Scientist: The site on the head decoration protein of Enterobacteria phage P21 is mostly loops, where greasy side chains lie among charges and exposed backbone. How does a binder cover such a surface while making up for the water it strips from polar groups? We start from a 75-residue minibinder.

The target is: MVTKTITEQRAEVRIFAGNDPAHTATGSSGISSPTPALTPLMLDEATGKLVVWDGQKAGSAVGILVLPLEGTETALTYYKSGTFATEAIHWPESVDEHKKANAFAGSALSHAALP

The starting binder is: SRYYEEIREILRDNGYEDEAEQFAAAYDKVVRNPGADRKNLERILKYNYELFKKAKYIQEQQIQAIIEQLQQLAQ

Predicted structure:
């Protein structure tokens, strides 16, 4: 199988903590500012569009952003399944640990610490 | 696109030969569809090229996610 052909200077980038499939979907974007890839997303109740997960309610994160946004996009791609590395996710600042742990509860998304 | 060829080479160099062919097939379907969003194609390719260029290890789910995105774009 694949051996290391990469120099030691390259950063180790691991975004998945499991081997389950990571499927994607597209949806309407309500994001109006620059947003990095791997940001948790939620549905805005008023508009039904996808916005940055605010960290206020466990189980309300419905996706993880695939591509970075500038904030002008009308649509975005998000992961709807997969087990992500907790360390790779761009969490809201000061998120409660239980809400973080259970952010995606009830969905096909989950996260775990890298070994 | 330049990113396309670079991604193919990175995949092959890392032993993902079957996935490189799947990626190539998905890319071909996008470029043969005149209605496909070429700006979004370039965004997908550029981001993933930069990600793979930095990676010490490339995870299979990252590859499958690109292929899926291209397949969706080709529809």
């Amino acid at each position: 199988m694949v051996t290391k052909t990469i120099t030691e200077q390259r950063a180790e980038v691991r975004i998945f903590a499991g081997n389950d499939p990571a499927h994607t979907a597209t949806g309407s974007s309500g994001i109006s500012s620059p947003t990095p890839a791997l940001t948790p997303l939620m549905l805005d109740e008023a508009t039904g569009k996808l916005v940055v997960w605010d960290g206020q309610k466990a189980g309300s994160a419905v996706g993880i952003l695939v591509l970075p946004l500038e904030g002008t996009e009308t649509a975005l791609t998000y992961y709807k399944s997969g087990t992500f590395a907790t360390e790779a996710i761009h969490w809201p600042e000061s998120v409660d640990e239980h809400k973080k742990a259970n952010a995606f509860a009830g969905s096909a998304l989950s996260h775990a610490a890298l070994p | 696109s330049r990113y396309y060829e670079e991604i193919r080479e990175i995949l092959r160099d890392n032993g993902y030969e079957d996935e490189a062919e799947q990626f190539a097939a998905a890319y071909d379907k996008v470029v043969r569809n005149p209605g496909a969003d070429r700006k979004n194609l370039e965004r997908i390719l550029k981001y993933n090229y930069e990600l793979f260029k930095k990676a010490k290890y490339i995870q299979e789910q990252q590859i499958q996610a690109i292929i899926e995105q291209l397949q969706q774009l080709a529809q």

Colleague: We can compare each mutant of the binder with the best design so far. The structures and all effects on binding are computed, so they are plausible guesses rather than measurements.

Scientist: Explain what A55S with I66L does to binding.

Colleague: The pair is predicted to enhance it. In the binder's loop, A55 has a backbone hydrogen bond to target R10 that serine loses, and binder K53 lets go of R10 too. Position 66, in helix 4, has no steady target contact before or after. The contacts don't explain the gain, and neither swap can be credited alone. Both are carried forward.

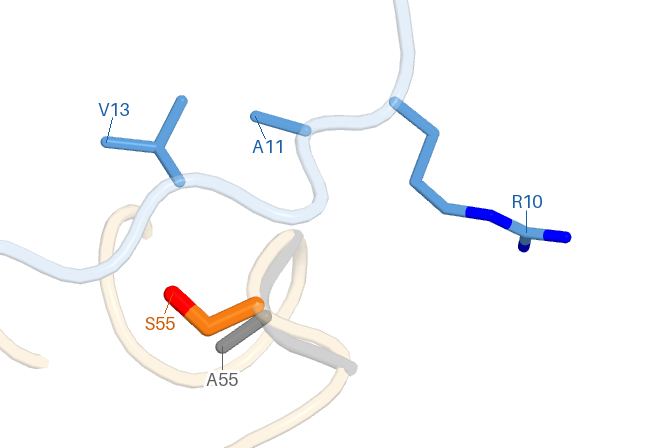
A55S near target R10, A11 and V13, with the old side chain gray, the new one orange and target residues blue. Here and below, any dashes link polar atoms that lie close in one sampled model; some don't hold up in repeat predictions, and the text doesn't count them.

Scientist: What consequence does Y47M have?

Colleague: Predicted binding becomes weaker. Y47, in binder helix 3, rests against target A37, L67 and P68. Methionine keeps L67 and P68 but misses A37, and binder R43 loses its hydrogen bond to the P68 backbone. A broad ring probably fills this patch better than a flexible chain. Tyrosine stays.

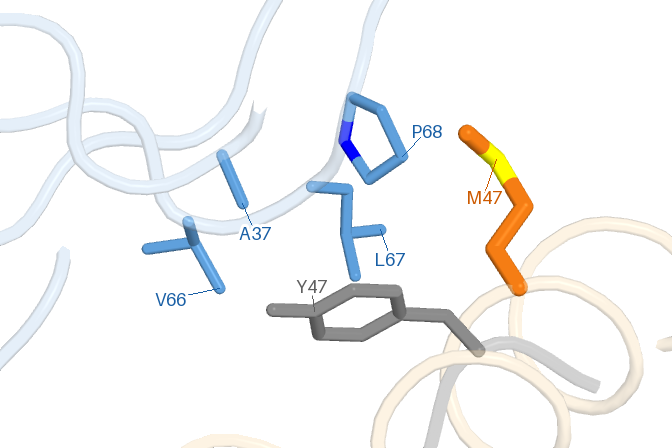
Y47M beside target A37, V66, L67 and P68.

Scientist: Assume E68N is introduced. Is binding predicted to drop?

Colleague: Yes, it's predicted to drop. E68, in binder helix 4, lies against target H23 and hydrogen bonds to H23 and T24, including the T24 backbone. Asparagine keeps only the bond to H23, perhaps because it is shorter and uncharged. Glutamate stays.

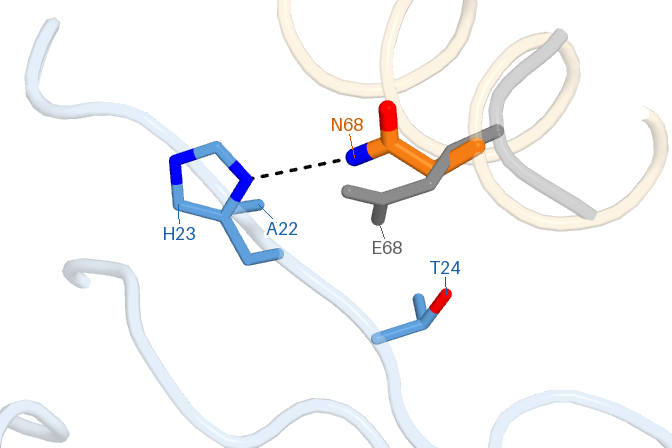
E68N with target A22, H23 and T24.

Scientist: What do R43Q and Q59F together do to binding?

Colleague: They impair predicted binding severely, and neither is kept. Q59, in the binder's loop, sits against target R14 and F16 and hydrogen bonds to the backbone of I15 and F16. Phenylalanine's ring cannot make those bonds and touches only R14. In helix 3, Q43 gives up arginine's bond to target P68 and just grazes target E70. Either loss could matter.

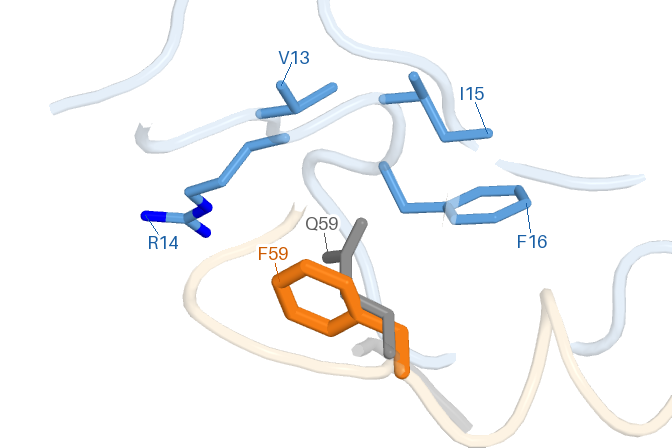
Q59F with target V13, R14, I15 and F16.

Scientist: What follows from K54N with Q59W?

Colleague: Modelled binding becomes much weaker, so both are dropped. Position 54, in helix 3, only brushes the target either way. Tryptophan still lies against target R14 and F16, but the backbone hydrogen bonds vanish, and binder Q62 comes away from target I15 and F16. Bulk seems a poor substitute for those bonds.

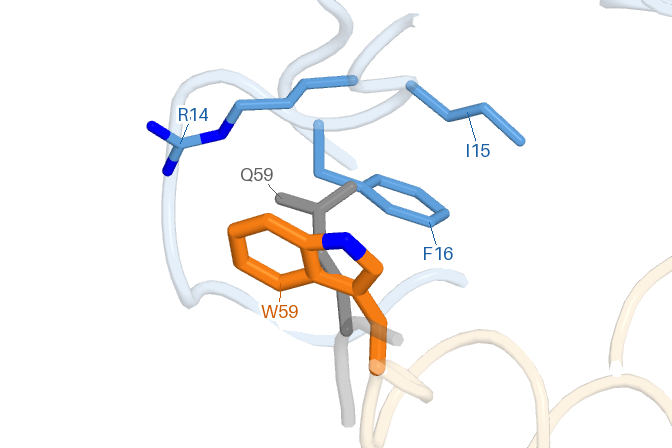
Q59W beside target R14, I15 and F16.

Scientist: Suppose Y57R and Q59L go in. Is binding expected to fall?

Colleague: Yes, it's expected to fall steeply. In the binder's loop, R57 gains a hydrogen bond to target N19 where tyrosine had no lasting contact, but L59 loses glutamine's hold entirely. Binder Y47 also leaves target A37 and P68, while binder E50 forms a salt bridge with target K4, suggesting a shifted pose. Neither swap is kept.

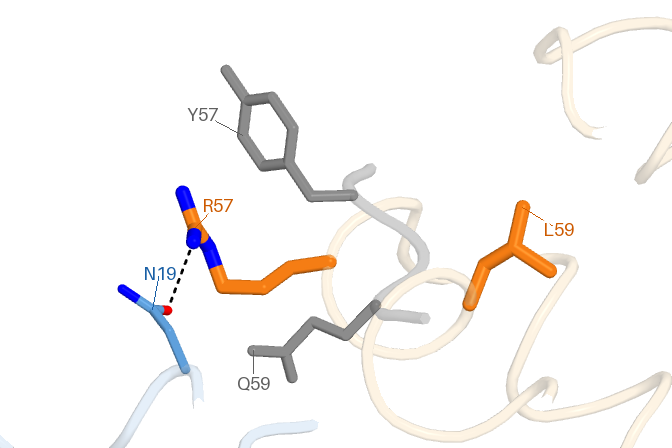
Q59L and Y57R with target N19, the old binder laid onto the new pose.

Scientist: Explain the effect of Y49F with S55G.

Colleague: They leave predicted binding about unchanged. Position 49, in helix 3, makes no steady target contact with either ring, and glycine in the loop merely grazes target A11, where serine had no regular partner. Little changes at the interface, and the best design so far stands.

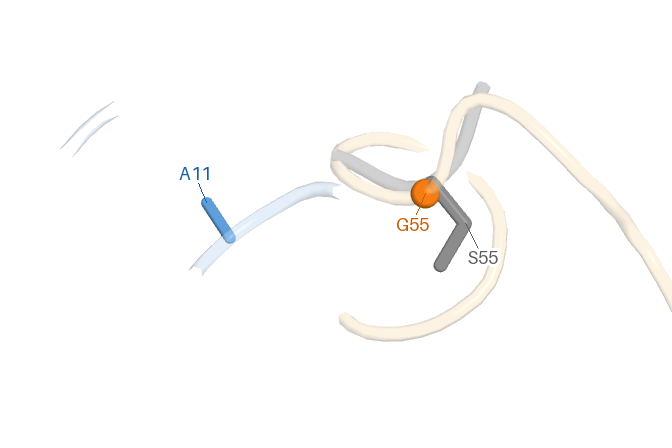
S55G near target A11.

Scientist: What consequence does Q59D with E68Q have?

Colleague: Computed binding becomes far weaker. Binder D59 gains a salt bridge with target R14 and still touches F16, but loses the backbone hydrogen bonds. Binder Q68 keeps bonds to target H23 and the T24 backbone, yet no longer rests on H23. The new charge pairing apparently can't cover the combined losses, and both swaps are discarded.

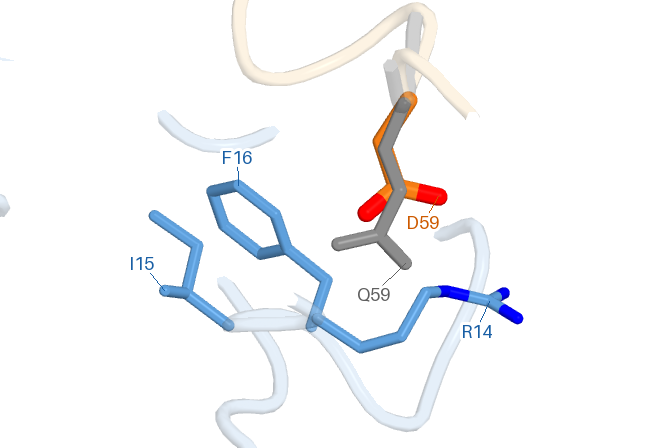
Q59D with target R14, I15 and F16.

Scientist: Assume E68T is introduced. Does predicted binding drop?

Colleague: Yes, it's predicted to drop sharply. Threonine hardly reaches target T24 and makes none of glutamate's hydrogen bonds. Binder R43 also loses its bond to target P68, so the damage may extend beyond position 68. Glutamate is retained.

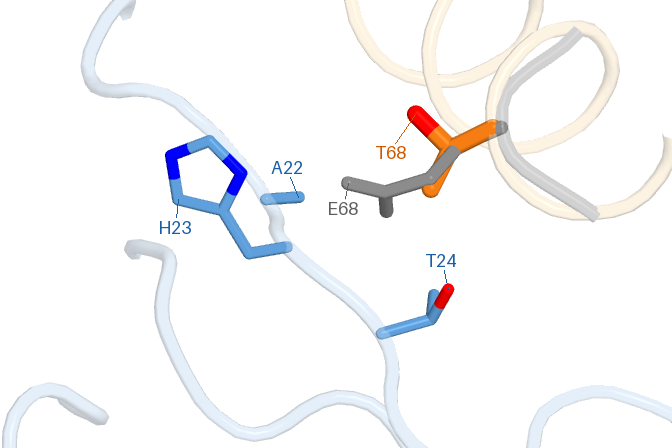
E68T beside target A22, H23 and T24.

Scientist: Tell me what Q59E with E60K does.

Colleague: Predicted binding stays about the same. Binder E59 preserves the hydrogen bonds to the backbone of target I15 and F16 and lies along R14, I15 and F16. Position 60, in helix 4, has no steady target contact either way. Glutamate matches glutamine's length, which suggests that position 59 needs an oxygen held at the right distance to accept hydrogen bonds. The pair isn't adopted.

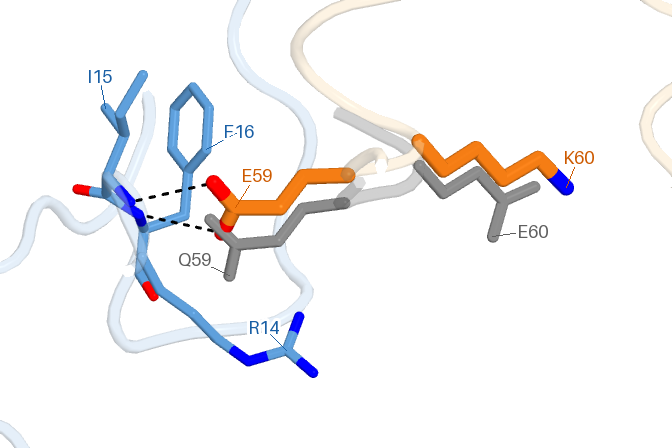
Q59E and E60K with target R14, I15 and F16.

Scientist: What happens to binding with S55G and Q71L?

Colleague: Very little, in the prediction. Glycine in the loop skims target I6, R10 and E12, while position 71 in helix 4 still has no steady partner. Binder N14, G15 and Y16 pick up contacts near the target's N terminus, with no evident benefit. The best design so far is unchanged.

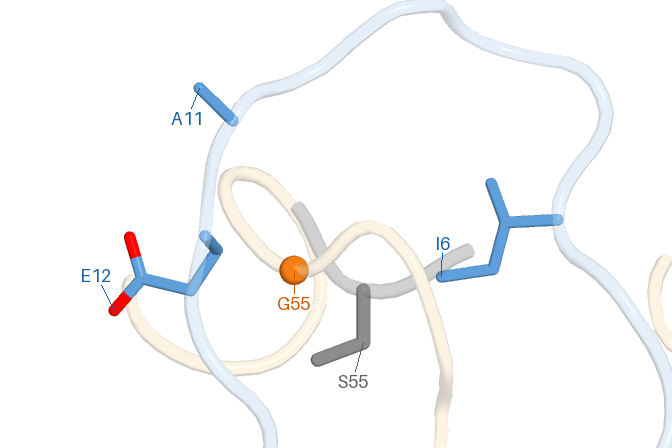
S55G with target I6, A11 and E12.

Scientist: Suppose A65V is made. Is binding predicted to drop?

Colleague: No, it's predicted to rise. A65, in binder helix 4, only just reaches target A22, T24 and Y79, whereas valine settles against A22 and Y79. Its extra methyl groups plausibly fill a small gap and bury nonpolar surface. This swap stands alone, so it earns the credit, and it is carried forward.

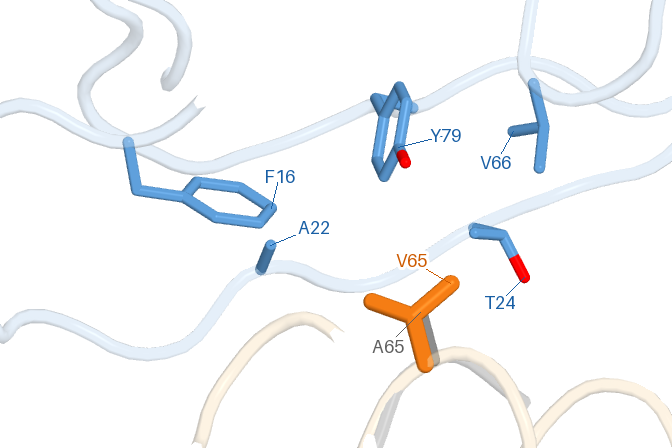
A65V among target F16, A22, T24, V66 and Y79.

Scientist: Explain what N40L with E60P does to binding.

Colleague: They enhance modelled binding, and both are kept. Position 40, in helix 3, brushes target L67 before and after, and position 60 still has no steady contact, so their own contacts don't explain it. Binder Q61 does gain a hydrogen bond to the backbone of target D20. Proline may steady the start of helix 4, but its effect can't be separated from leucine's.

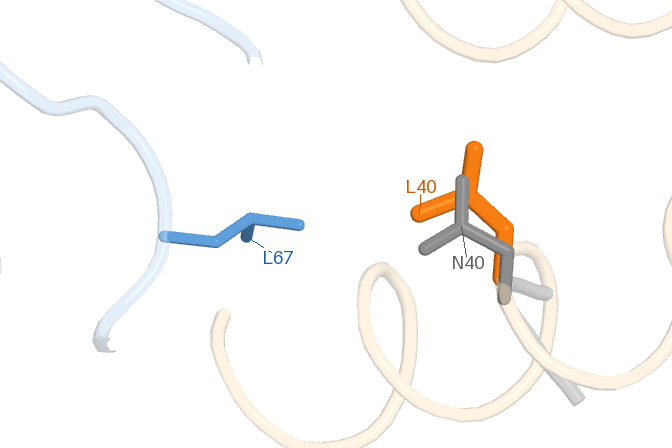
N40L near target L67.

Scientist: What consequence does Q59D have by itself?

Colleague: Predicted binding becomes weaker. Aspartate only grazes target F16 and loses glutamine's backbone hydrogen bonds. Nearby, binder Q61 loses its bond to target G18, and binder Q62 leaves target I15. Aspartate is one carbon shorter than the tolerated glutamate, so reach is a likelier problem than charge. Glutamine stays.

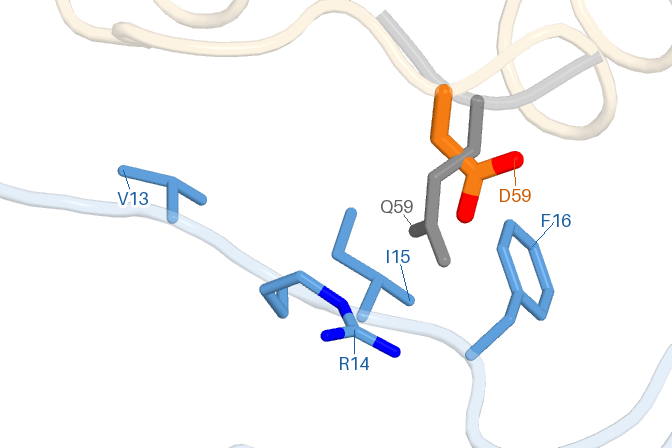
Q59D beside target V13, R14, I15 and F16.

Scientist: Assume Y47A and Q59V are introduced. Is binding expected to drop?

Colleague: Yes, a large drop is expected. The binder can't be placed reliably, so there are no new contacts to describe. Alanine removes the ring that covers target A37, L67 and P68, and valine's side chain can't hydrogen bond to the target backbone. Both losses probably contribute, and the mutant is set aside.

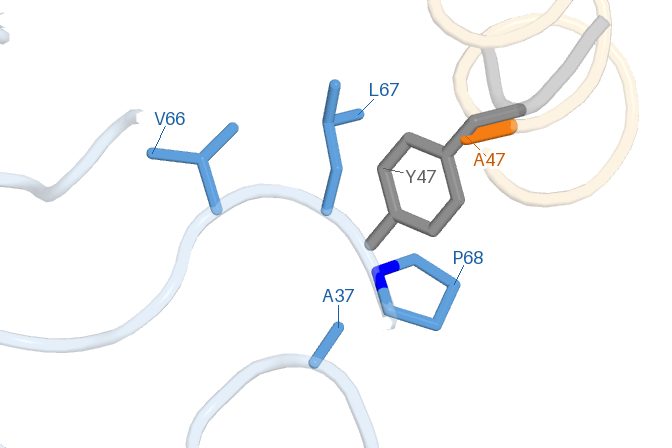
Y47A with target A37, V66, L67 and P68.

Scientist: What do R43K and E68S do to binding?

Colleague: They leave computed binding roughly level. Binder K43 gives up arginine's contact with target L67, keeps the bond to the P68 backbone and adds a salt bridge with target E73. Binder S68 loses glutamate's contacts with target H23 and T24. The salt bridge may offset that loss, or serine may simply be tolerated, so E68 isn't indispensable in every setting. Neither swap is taken up.

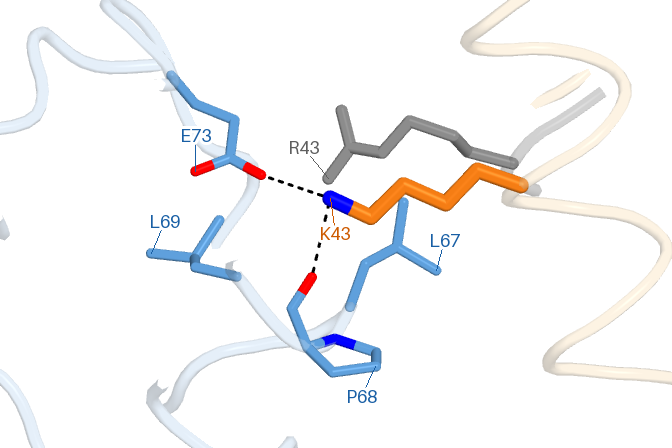
R43K with target L67, P68, L69 and E73.

Scientist: What is the consequence of A25E with L51Q?

Colleague: Hardly any, as predicted binding is about the same. Position 25, in helix 2, has no steady target contact in either form. In helix 3, glutamine loses leucine's contact with target I15, while the backbones of binder F52, K53 and S55 gain hydrogen bonds to target R10. That may be an even trade, and the best design so far stands.

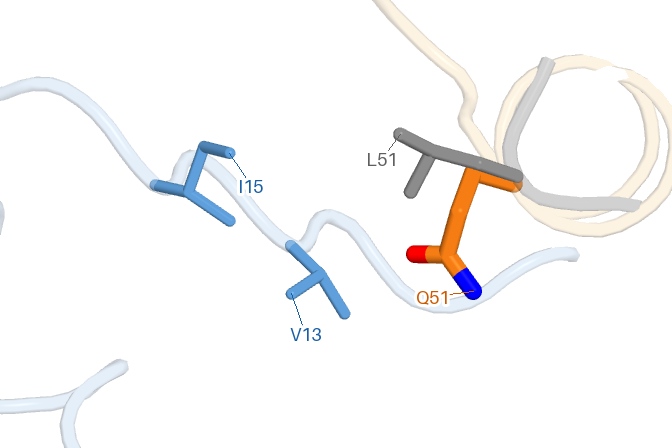
L51Q near target V13 and I15.

Scientist: Suppose Q64R is introduced. Is binding predicted to drop?

Colleague: No, it's predicted to stay about level. In helix 4, arginine loses glutamine's hydrogen bond to the backbone of target A22, and binder V65 comes off A22 too. Contacts gained elsewhere, such as binder I44 against target L67, may compensate. The swap isn't kept.

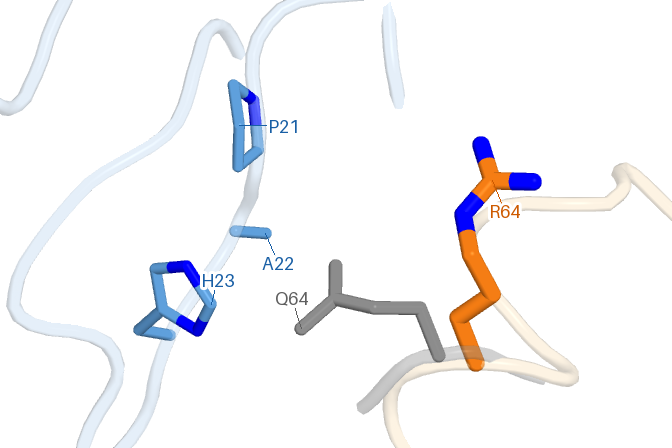
Q64R beside target P21, A22 and H23.

Scientist: Which design comes out best overall?

Colleague: The one carrying N40L, A55S, E60P, A65V and I66L. It is predicted to bind far better than the start, and its interface is modelled with confidence.

Its sequence is: SRYYEEIREILRDNGYEDEAEQFAAAYDKVVRNPGADRKLLERILKYNYELFKKSKYIQPQQIQVLIEQLQQLAQ

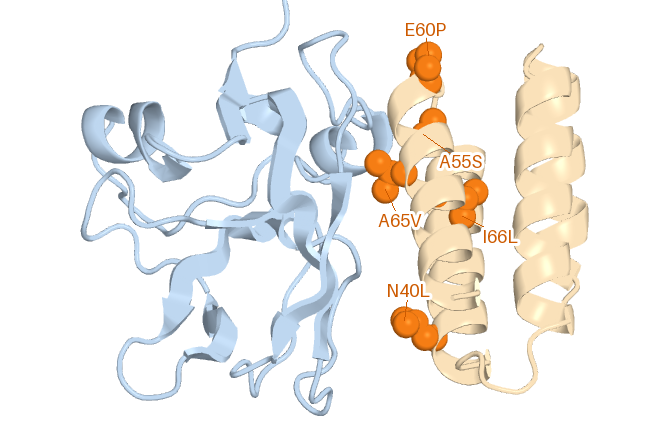
The whole final complex, with the target pale blue, the binder pale orange and side chains that differ from the start as orange spheres.

Scientist: So what does this target want from a binder?

Colleague: The predictions favor a side chain at binder position 59 that hydrogen bonds to the backbone of target I15 and F16. Glutamine does so, as does glutamate alongside E60K. Binder Q61 and Q62 back it up around target F16. They also favor nonpolar cover, with tyrosine at 47 over target A37, L67 and P68, and valine at 65 against target A22 and Y79.

Glutamate is the safest choice at 68, facing target H23 and T24, although serine paired with R43K holds level. At 43, either arginine or lysine reaches the backbone of target P68. A55S with I66L, and N40L with E60P, are supported only as pairs.

The predictions argue against aromatic, aliphatic or short side chains at 59, methionine at 47, and asparagine or threonine at 68. Above all, they disfavor trading hydrogen bonds to the backbone of target I15 and F16 for extra bulk or a salt bridge.